Target, a bacterial acylphosphatase: MQHVHLLVKGRVQGVGFRFSAQQKAKEFNITGWVRNRNDGSVEIEAEGQDEDMTSFIEAIKQGPSPYAKITDVDIDEASTLEGYKAFDIK

Starting antibody Fv: VH: EVQLVQSGAEVKKPGASVKVSCKASGALFGFFSYHWVRQAPGQGLEWIGGIDIYNGETVYRRKFQGRVTMTADTSTSTVYMELSSLRSEDTAVYYCARQRDSDGLLVWGQGTLVTVSS VL: DVQVTQSPSSLSASVGDRVTITCRSSQSLIDIEGTNKLSWYLHKPGKAPQLLIYEGTNRFSGVPDRFSGSGSGTDFTLTISSLQPEDFATYYCMQYVSTPLTFGQGTKVEIK

The predicted pose of the binder on its target:
Amino acid sequence: MQHVHLLVKGRVQGVGFRFSAQQKAKEFNITGWVRNRNDGSVEIEAEGQDEDMTSFIEAIKQGPSPYAKITDVDIDEASTLEGYKAFDIK
Amino acid sequence: EVQLVQSGAEVKKPGASVKVSCKASGALFGFFSYHWVRQAPGQGLEWIGGIDIYNGETVYRRKFQGRVTMTADTSTSTVYMELSSLRSEDTAVYYCARQRDSDGLLVWGQGTLVTVSS
Amino acid sequence: DVQVTQSPSSLSASVGDRVTITCRSSQSLIDIEGTNKLSWYLHKPGKAPQLLIYEGTNRFSGVPDRFSGSGSGTDFTLTISSLQPEDFATYYCMQYVSTPLTFGQGTKVEIK
Repeated sequence: MQHVHLLVKGRVQGVGFRFSAQQKAKEFNITGWVRNRNDGSVEIEAEGQDEDMTSFIEAIKQGPSPYAKITDVDIDEASTLEGYKAFDIK
Repeated sequence: EVQLVQSGAEVKKPGASVKVSCKASGALFGFFSYHWVRQAPGQGLEWIGGIDIYNGETVYRRKFQGRVTMTADTSTSTVYMELSSLRSEDTAVYYCARQRDSDGLLVWGQGTLVTVSS
Repeated sequence: DVQVTQSPSSLSASVGDRVTITCRSSQSLIDIEGTNKLSWYLHKPGKAPQLLIYEGTNRFSGVPDRFSGSGSGTDFTLTISSLQPEDFATYYCMQYVSTPLTFGQGTKVEIK
């Protein structure tokens, strides 16, 4: 069970990214949330099993929305779980 | 928390090769770049090269080009550095380190002493 | 290649002293996202290097408040506001805007 924080950079706001990320989270049984930041990036908190998390991060890096153009994904591993129960758009 | 554990010290003769391993804990091995940095006695830190596990690309410092090979085994979460045609000036402590995308080299292995002597 | 140069190469100081180390880059370390890609490390013999400062000014979690980074572009400074016994070590800046990654020559901080 992992807890990760993702900061997704590029043309990622206003392109359906948050909805697509939520759909990928549901597909891979990931809980957490996604939100837009004022600097144009998208921020994701994610919790899930190791293999599910790997699949989720891969989907994010490949661009879950056809209109997104991702230039970088900053990945931070947390030492503790928050215990998220769903994957919310904020 | 990710840890990097390196293989043990090596003693080599000039002209030989050495292969140092660096095993990463945690499940996200394939999403990061790993780097090798050395420190010879009385010298500063020197970057040797790096490998991006996600895209498989390697970059080596020019002075090591042709003598160094960096590889990875995703099934064991291990990166390797092989340095060939060893010389006495290659005597150093060799570190592996994981680059966090925005933070530089956050996680470091404990270091591996390689001694090259006749 | 991007070169980084530290100054001084060594210094002697007493516990409680304010210590300042500079790092100058041959070209700007600001990346396409507008952040400085310069980090500072503490290194003691027999131990792995330890990250202190990233992105020029950000103190890594758990690093004592006496360590601070400042500067932007080509000129960066690491300051230790009140030197402690455990701070006698060699300090390095490193640029990570582009490969090859390059370290400064190091600054050895010795007890006076």

The site spans a target helix, from Asp50 to Gln62, and neighbouring strands, where Ile75 lies among the acidic Asp72, Asp74, Asp76 and Glu77. HC and LC mark the antibody's heavy and light chains, each numbered sequentially. All structures and effects on binding described here are computed rather than measured.

## Step 1: HC p.Leu28Ile

Problem: HC Leu28, in CDR-H1, rests against target Gln2, Ile57 and Glu77. What happens with its isomer, isoleucine?

Solution: The swap is predicted to be very damaging, and the starting design remains the current lead. No reliable bound arrangement emerges, so contacts cannot explain the loss. Branching nearer the backbone may fit poorly.

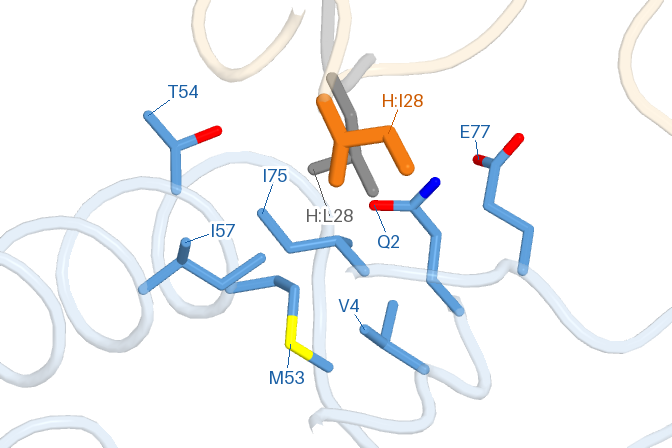
HC p.Leu28Ile is shown with the old side chain gray, the new one orange, and target residues, including Gln2, Ile57 and Glu77, blue. Each close-up shows one of several predicted models, with close polar atoms joined by dashes; the text counts only contacts that most of the models share.

## Step 2: HC p.Asp101Ser

Problem: In CDR-H3, HC Asp101 sits near target Asp72 and Asp74, which share its negative charge. How does serine compare?

Solution: It is predicted to boost binding, and this variant becomes the current lead. Serine hydrogen-bonds to both aspartates, probably turning a repulsion into a favorable polar contact.

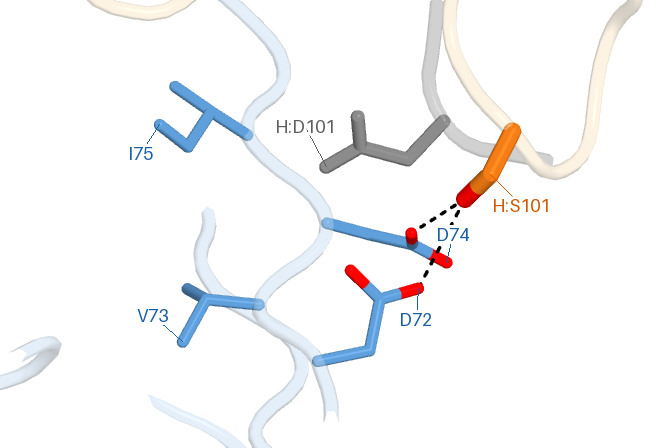
HC p.Asp101Ser appears beside target Asp72 and Asp74.

## Step 3: HC p.Gly30Lys

Problem: HC Gly30, in CDR-H1, makes no lasting target contact. What does a lysine do here?

Solution: It is predicted to be tolerated, with little change, and is not kept. Lysine touches target Thr54 and forms a salt bridge with target Glu58, which HC Phe31 now also reaches. The cost of ordering and desolvating a flexible side chain may cancel the benefit.

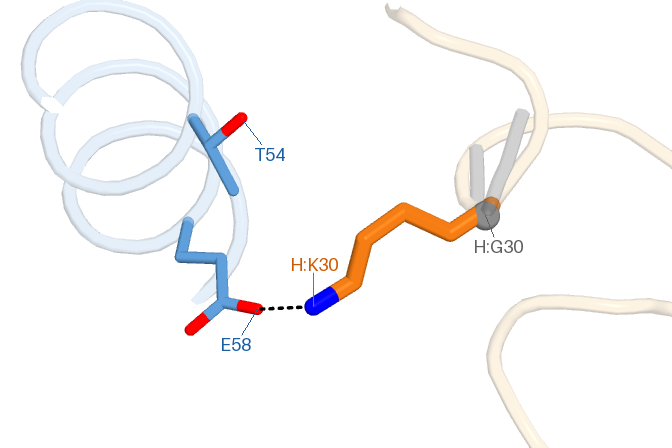
HC p.Gly30Lys is drawn with target Thr54 and Glu58.

## Step 4: HC p.Tyr54Glu

Problem: HC Tyr54, in CDR-H2, lies against target Glu58 and Lys61 and hydrogen-bonds to target Glu58 and Gln62. How does glutamate fare?

Solution: A large predicted loss leaves the current lead in place. The complex cannot be modelled with confidence, but removing the ring and placing an acid near target Glu58 are plausible causes.

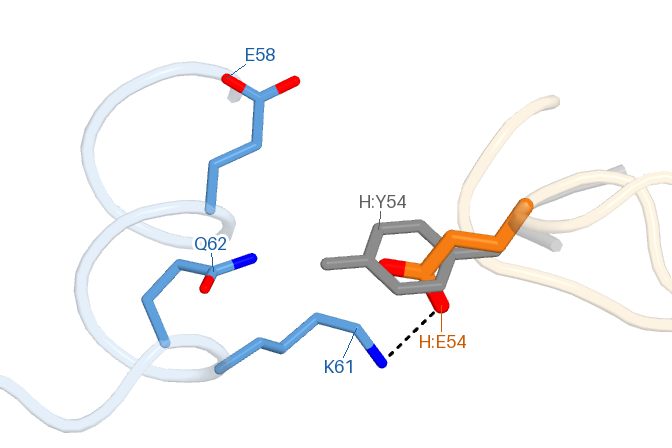
HC p.Tyr54Glu is shown with target Glu58, Lys61 and Gln62.

## Step 5: HC p.Gln99His

Problem: HC Gln99 belongs to CDR-H3 but has no consistent contact with the target. Does histidine alter binding?

Solution: Predicted binding is essentially unchanged, and the swap is set aside. Histidine does not engage the target either. A hydrogen bond appears between HC Ser101 and target Lys9, without evident benefit.

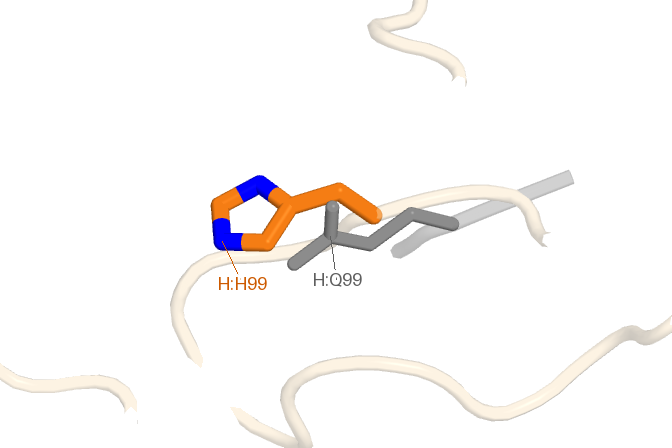
HC p.Gln99His has no target residue near enough to draw.

## Step 6: HC p.Leu28Met

Problem: What if methionine replaces HC Leu28 against target Gln2, Ile57 and Glu77?

Solution: This is expected to reduce affinity sharply, so leucine stays. There is no dependable model of the contacts. Since isoleucine and methionine are both hydrophobic, leucine's particular shape seems to matter.

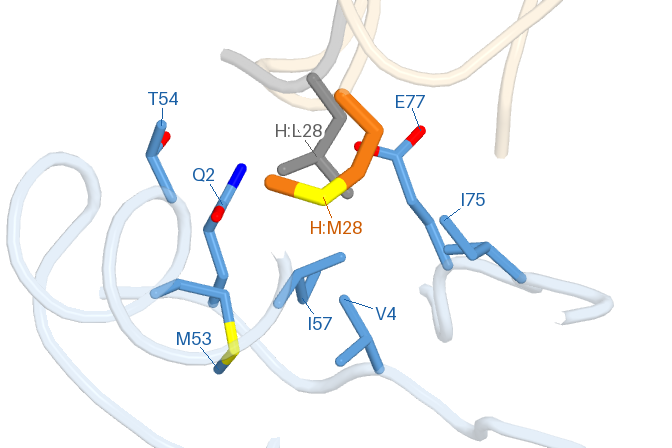
Target Gln2, Ile57 and Glu77 are among the residues around HC p.Leu28Met.

## Step 7: HC p.Phe31Leu

Problem: HC Phe31, in CDR-H1, nestles against target Thr54, Ile57, Lys61 and Ile75. What is the effect of leucine?

Solution: The swap is predicted to diminish binding and is dropped. Leucine keeps most of these contacts, but a backbone hydrogen bond replaces the packing against target Lys61. HC Leu28 loses target Gln2, while HC Tyr54 loses its hydrogen bond to target Glu58 and its contact with target Lys61. The larger ring probably supports its neighbours as well as filling space.

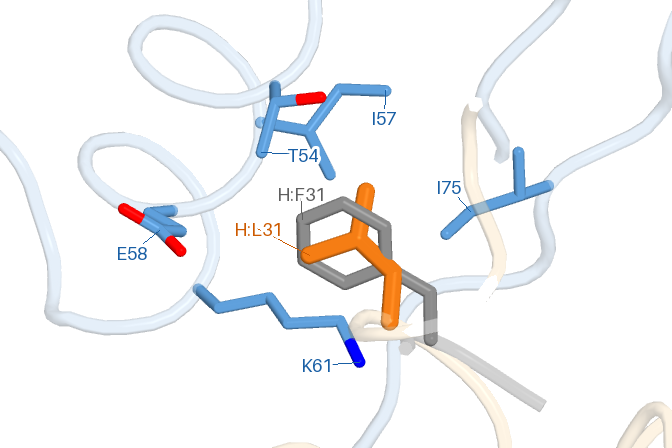
HC p.Phe31Leu appears with target Thr54, Ile57, Lys61 and Ile75.

## Step 8: LC p.Glu33Asn

Problem: LC Glu33, in CDR-L1, touches target Lys9 and forms a salt bridge with it. How does neutral asparagine compare?

Solution: It is predicted to be advantageous and joins HC Ser101 in the current lead. Asparagine still touches target Lys9 and adds a hydrogen bond to target Thr71. That bond, perhaps with less negative charge near an acidic strand, appears to outweigh the lost salt bridge.

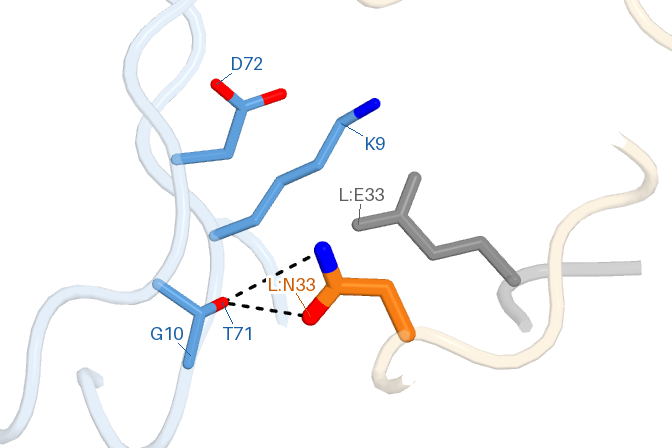
LC p.Glu33Asn is drawn beside target Lys9, Thr71 and Asp72.

## Step 9: LC p.Asn33Val

Problem: LC Asn33 now contacts target Lys9 and hydrogen-bonds to target Thr71. What follows from a swap to valine?

Solution: The result is a predicted loss, so asparagine is retained. Valine leans on target Thr71, and contacts appear between HC Val2 and target Glu77 and between the HC Ser102 backbone and target Asp74. Valine is also neutral, which suggests that asparagine's hydrogen bond matters beyond charge removal.

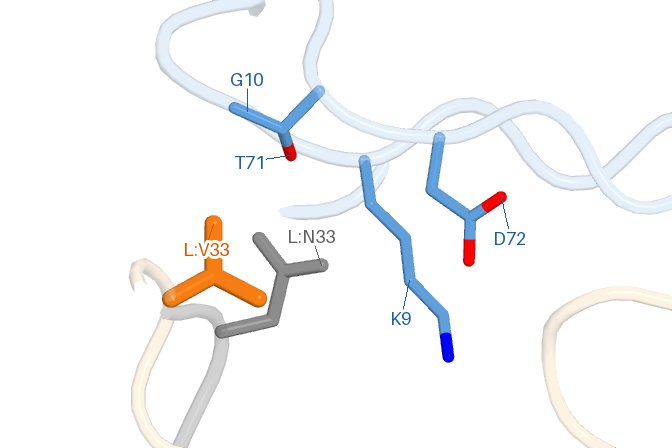
LC p.Asn33Val is shown near target Lys9 and Thr71.

## Step 10: HC p.Tyr54Trp

Problem: HC Tyr54 combines packing against target Glu58 and Lys61 with hydrogen bonds to target Glu58 and Gln62. What does tryptophan change?

Solution: The swap is predicted to be tolerated, with no clear gain, and tyrosine stays. Tryptophan preserves the packing without the hydrogen bonds. HC Phe31 gains target Glu58, and HC Leu28 loses target Gln2. Aromatic packing is probably this position's main contribution.

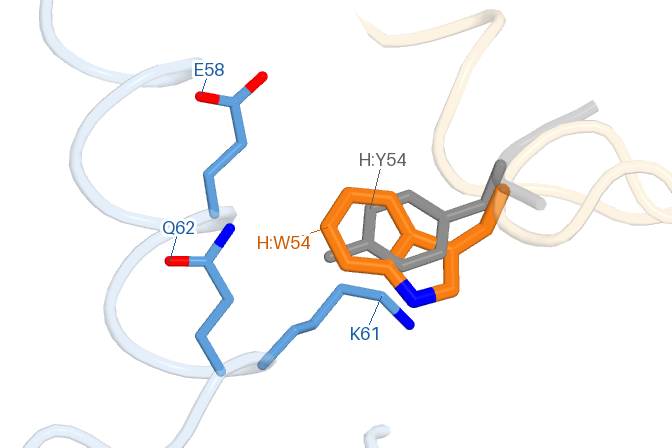
Target Glu58, Lys61 and Gln62 accompany HC p.Tyr54Trp.

## Step 11: HC p.Ser101Tyr

Problem: HC Ser101 hydrogen-bonds to target Asp72 and Asp74. How does tyrosine, which also carries a hydroxyl, perform?

Solution: It is expected to reduce affinity and is not adopted. Tyrosine rests on target Asp72 but makes neither bond. HC Ser102 gains hydrogen bonds to target Lys9 and Asp74, while HC Leu28 loses target Gln2. A short side chain likely places the hydroxyl better.

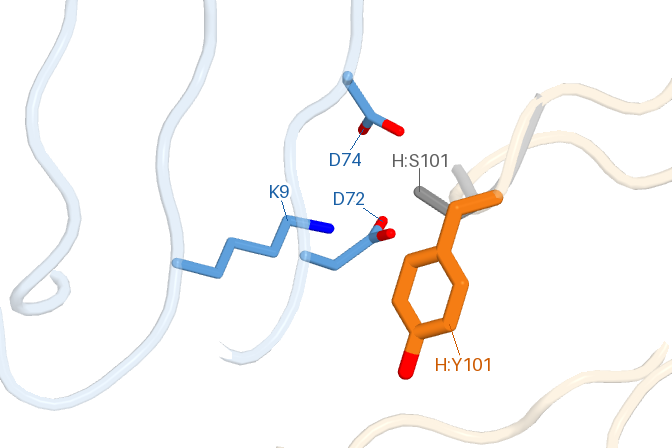
HC p.Ser101Tyr appears with target Lys9, Asp72 and Asp74.

## Step 12: HC p.Tyr54Glu

Problem: With LC Asn33 in place, HC Tyr54 still meets target Glu58, Lys61 and Gln62. How does glutamate behave in this background?

Solution: It is predicted to be damaging, and the current lead stands. Glutamate forms a salt bridge with target Lys61, HC Phe31 reaches target Glu58, and the HC Ser102 backbone bonds to target Asp74. These additions apparently cannot replace the ring's packing.

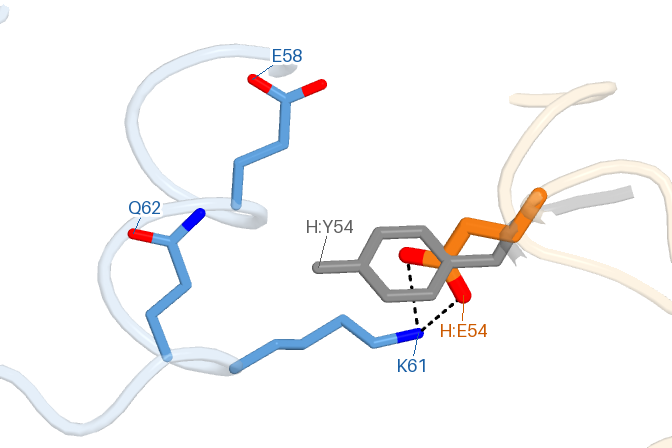
HC p.Tyr54Glu is drawn alongside target Glu58, Lys61 and Gln62.

## Step 13: HC p.Asp103Val

Problem: HC Asp103, in CDR-H3, has no persistent target contact in the current lead, though it lies near target Asp76 in the starting design. What does valine do?

Solution: It is expected to enhance affinity greatly and is carried forward. Valine makes no lasting contact itself, but target Asp74 gains a salt bridge with HC Arg100, plus packing and a backbone hydrogen bond from HC Ser102. The effect seems indirect: removing a negative charge may let the loop settle against the acidic strand.

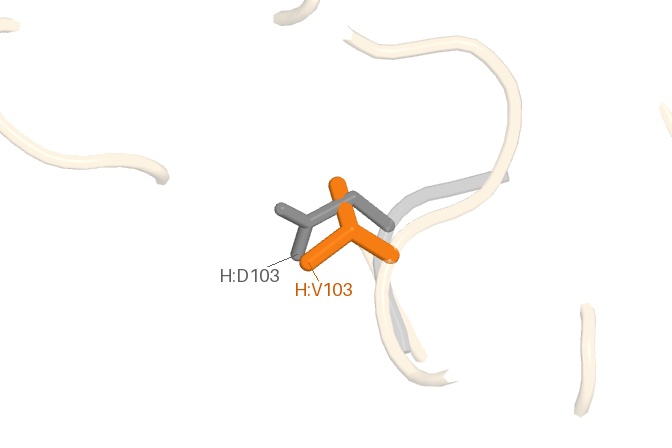
HC p.Asp103Val is shown with no target residue within drawing range.

## Step 14: HC p.Arg100Asp

Problem: HC Arg100, in CDR-H3, lies along target Asp74 and Asp76 and forms salt bridges with both. What does reversing its charge do?

Solution: The reversal is predicted to diminish binding severely, so arginine remains. Aspartate sits near target Asp76 and probably repels it. HC Ser101 now touches target Asp74 but loses its hydrogen bond to target Asp72, and HC Ser102 loses its bonds to target Asp74.

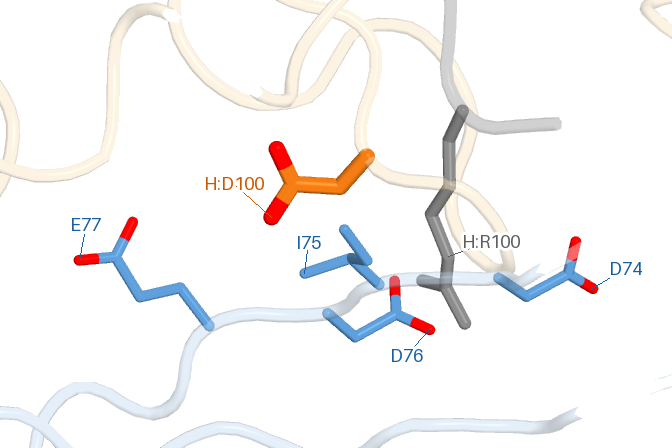
HC p.Arg100Asp appears beside target Asp74, Ile75, Asp76 and Glu77.

## Step 15: HC p.Tyr54Glu

Problem: The current lead now carries HC Val103, and HC Tyr54 retains its contacts with target Glu58, Lys61 and Gln62. What does glutamate bring here?

Solution: It brings a predicted loss and is not kept. The salt bridge to target Lys61 forms with no contact changes elsewhere, pointing to a local cause, likely the missing ring.

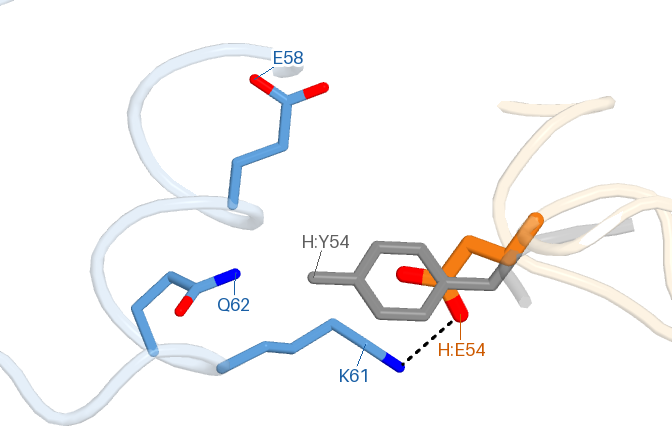
Target Glu58, Lys61 and Gln62 are shown around HC p.Tyr54Glu.

## Step 16: HC p.Phe31Tyr

Problem: HC Phe31 now touches target Thr54, Ile57, Glu58, Lys61 and Ile75. What happens when its ring gains a hydroxyl?

Solution: Tyrosine is predicted to be highly damaging, so phenylalanine stays. It hydrogen-bonds to target Glu58 and the backbone of target Thr54. However, HC Ala27 trades target Asp50 for a backbone bond to target Glu77, HC Leu28 loses target Gln2, and HC Tyr54 loses its bond to target Gln62. Accommodating the hydroxyl may shift CDR-H1 out of a close fit.

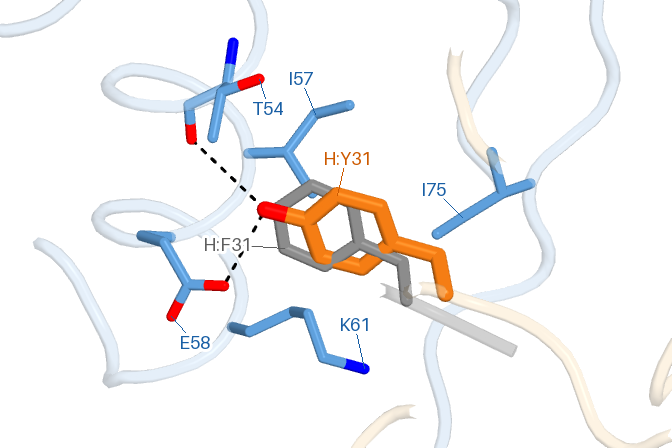
HC p.Phe31Tyr is drawn with target Thr54, Ile57, Glu58, Lys61 and Ile75.

## The best design and what the target favors

The best design of the series combines HC p.Asp101Ser, HC p.Asp103Val and LC p.Glu33Asn, for a large predicted gain over the start and a confidently modelled interface.

Its sequence: VH: EVQLVQSGAEVKKPGASVKVSCKASGALFGFFSYHWVRQAPGQGLEWIGGIDIYNGETVYRRKFQGRVTMTADTSTSTVYMELSSLRSEDTAVYYCARQRSSVGLLVWGQGTLVTVSS VL: DVQVTQSPSSLSASVGDRVTITCRSSQSLIDINGTNKLSWYLHKPGKAPQLLIYEGTNRFSGVPDRFSGSGSGTDFTLTISSLQPEDFATYYCMQYVSTPLTFGQGTKVEIK

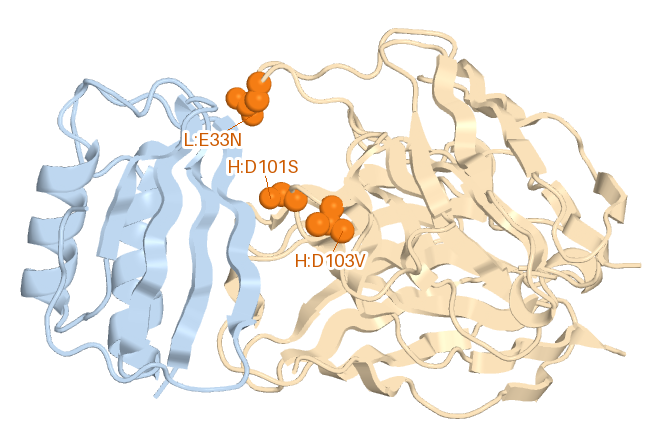
The whole complex shows the target in pale blue and the antibody in pale orange, with side chains that differ from the start as orange spheres.

Around the target helix, the predictions favor precisely shaped packing: HC Leu28 and HC Phe31 against target Ile57, and tyrosine or tryptophan at HC position 54 against target Glu58 and Lys61.

Along the acidic strand, they favor positive or neutral side chains. HC Arg100 pairs with target Asp74 and Asp76, small polar HC Ser101 bonds to target Asp72, and uncharged HC Val103 appears to help indirectly. LC Asn33 supplies an amide for target Thr71. HC Phe32 on target Ile75 and HC Arg98 on target Glu77 also contribute contacts, though no swap tests them.

The predictions argue against acids at HC positions 54, 100, 101 and 103, a bulky ring at HC position 101, and even conservative swaps at HC positions 28 and 31. An added hydrogen bond or salt bridge is not enough by itself to improve predicted binding, especially when existing packing is lost.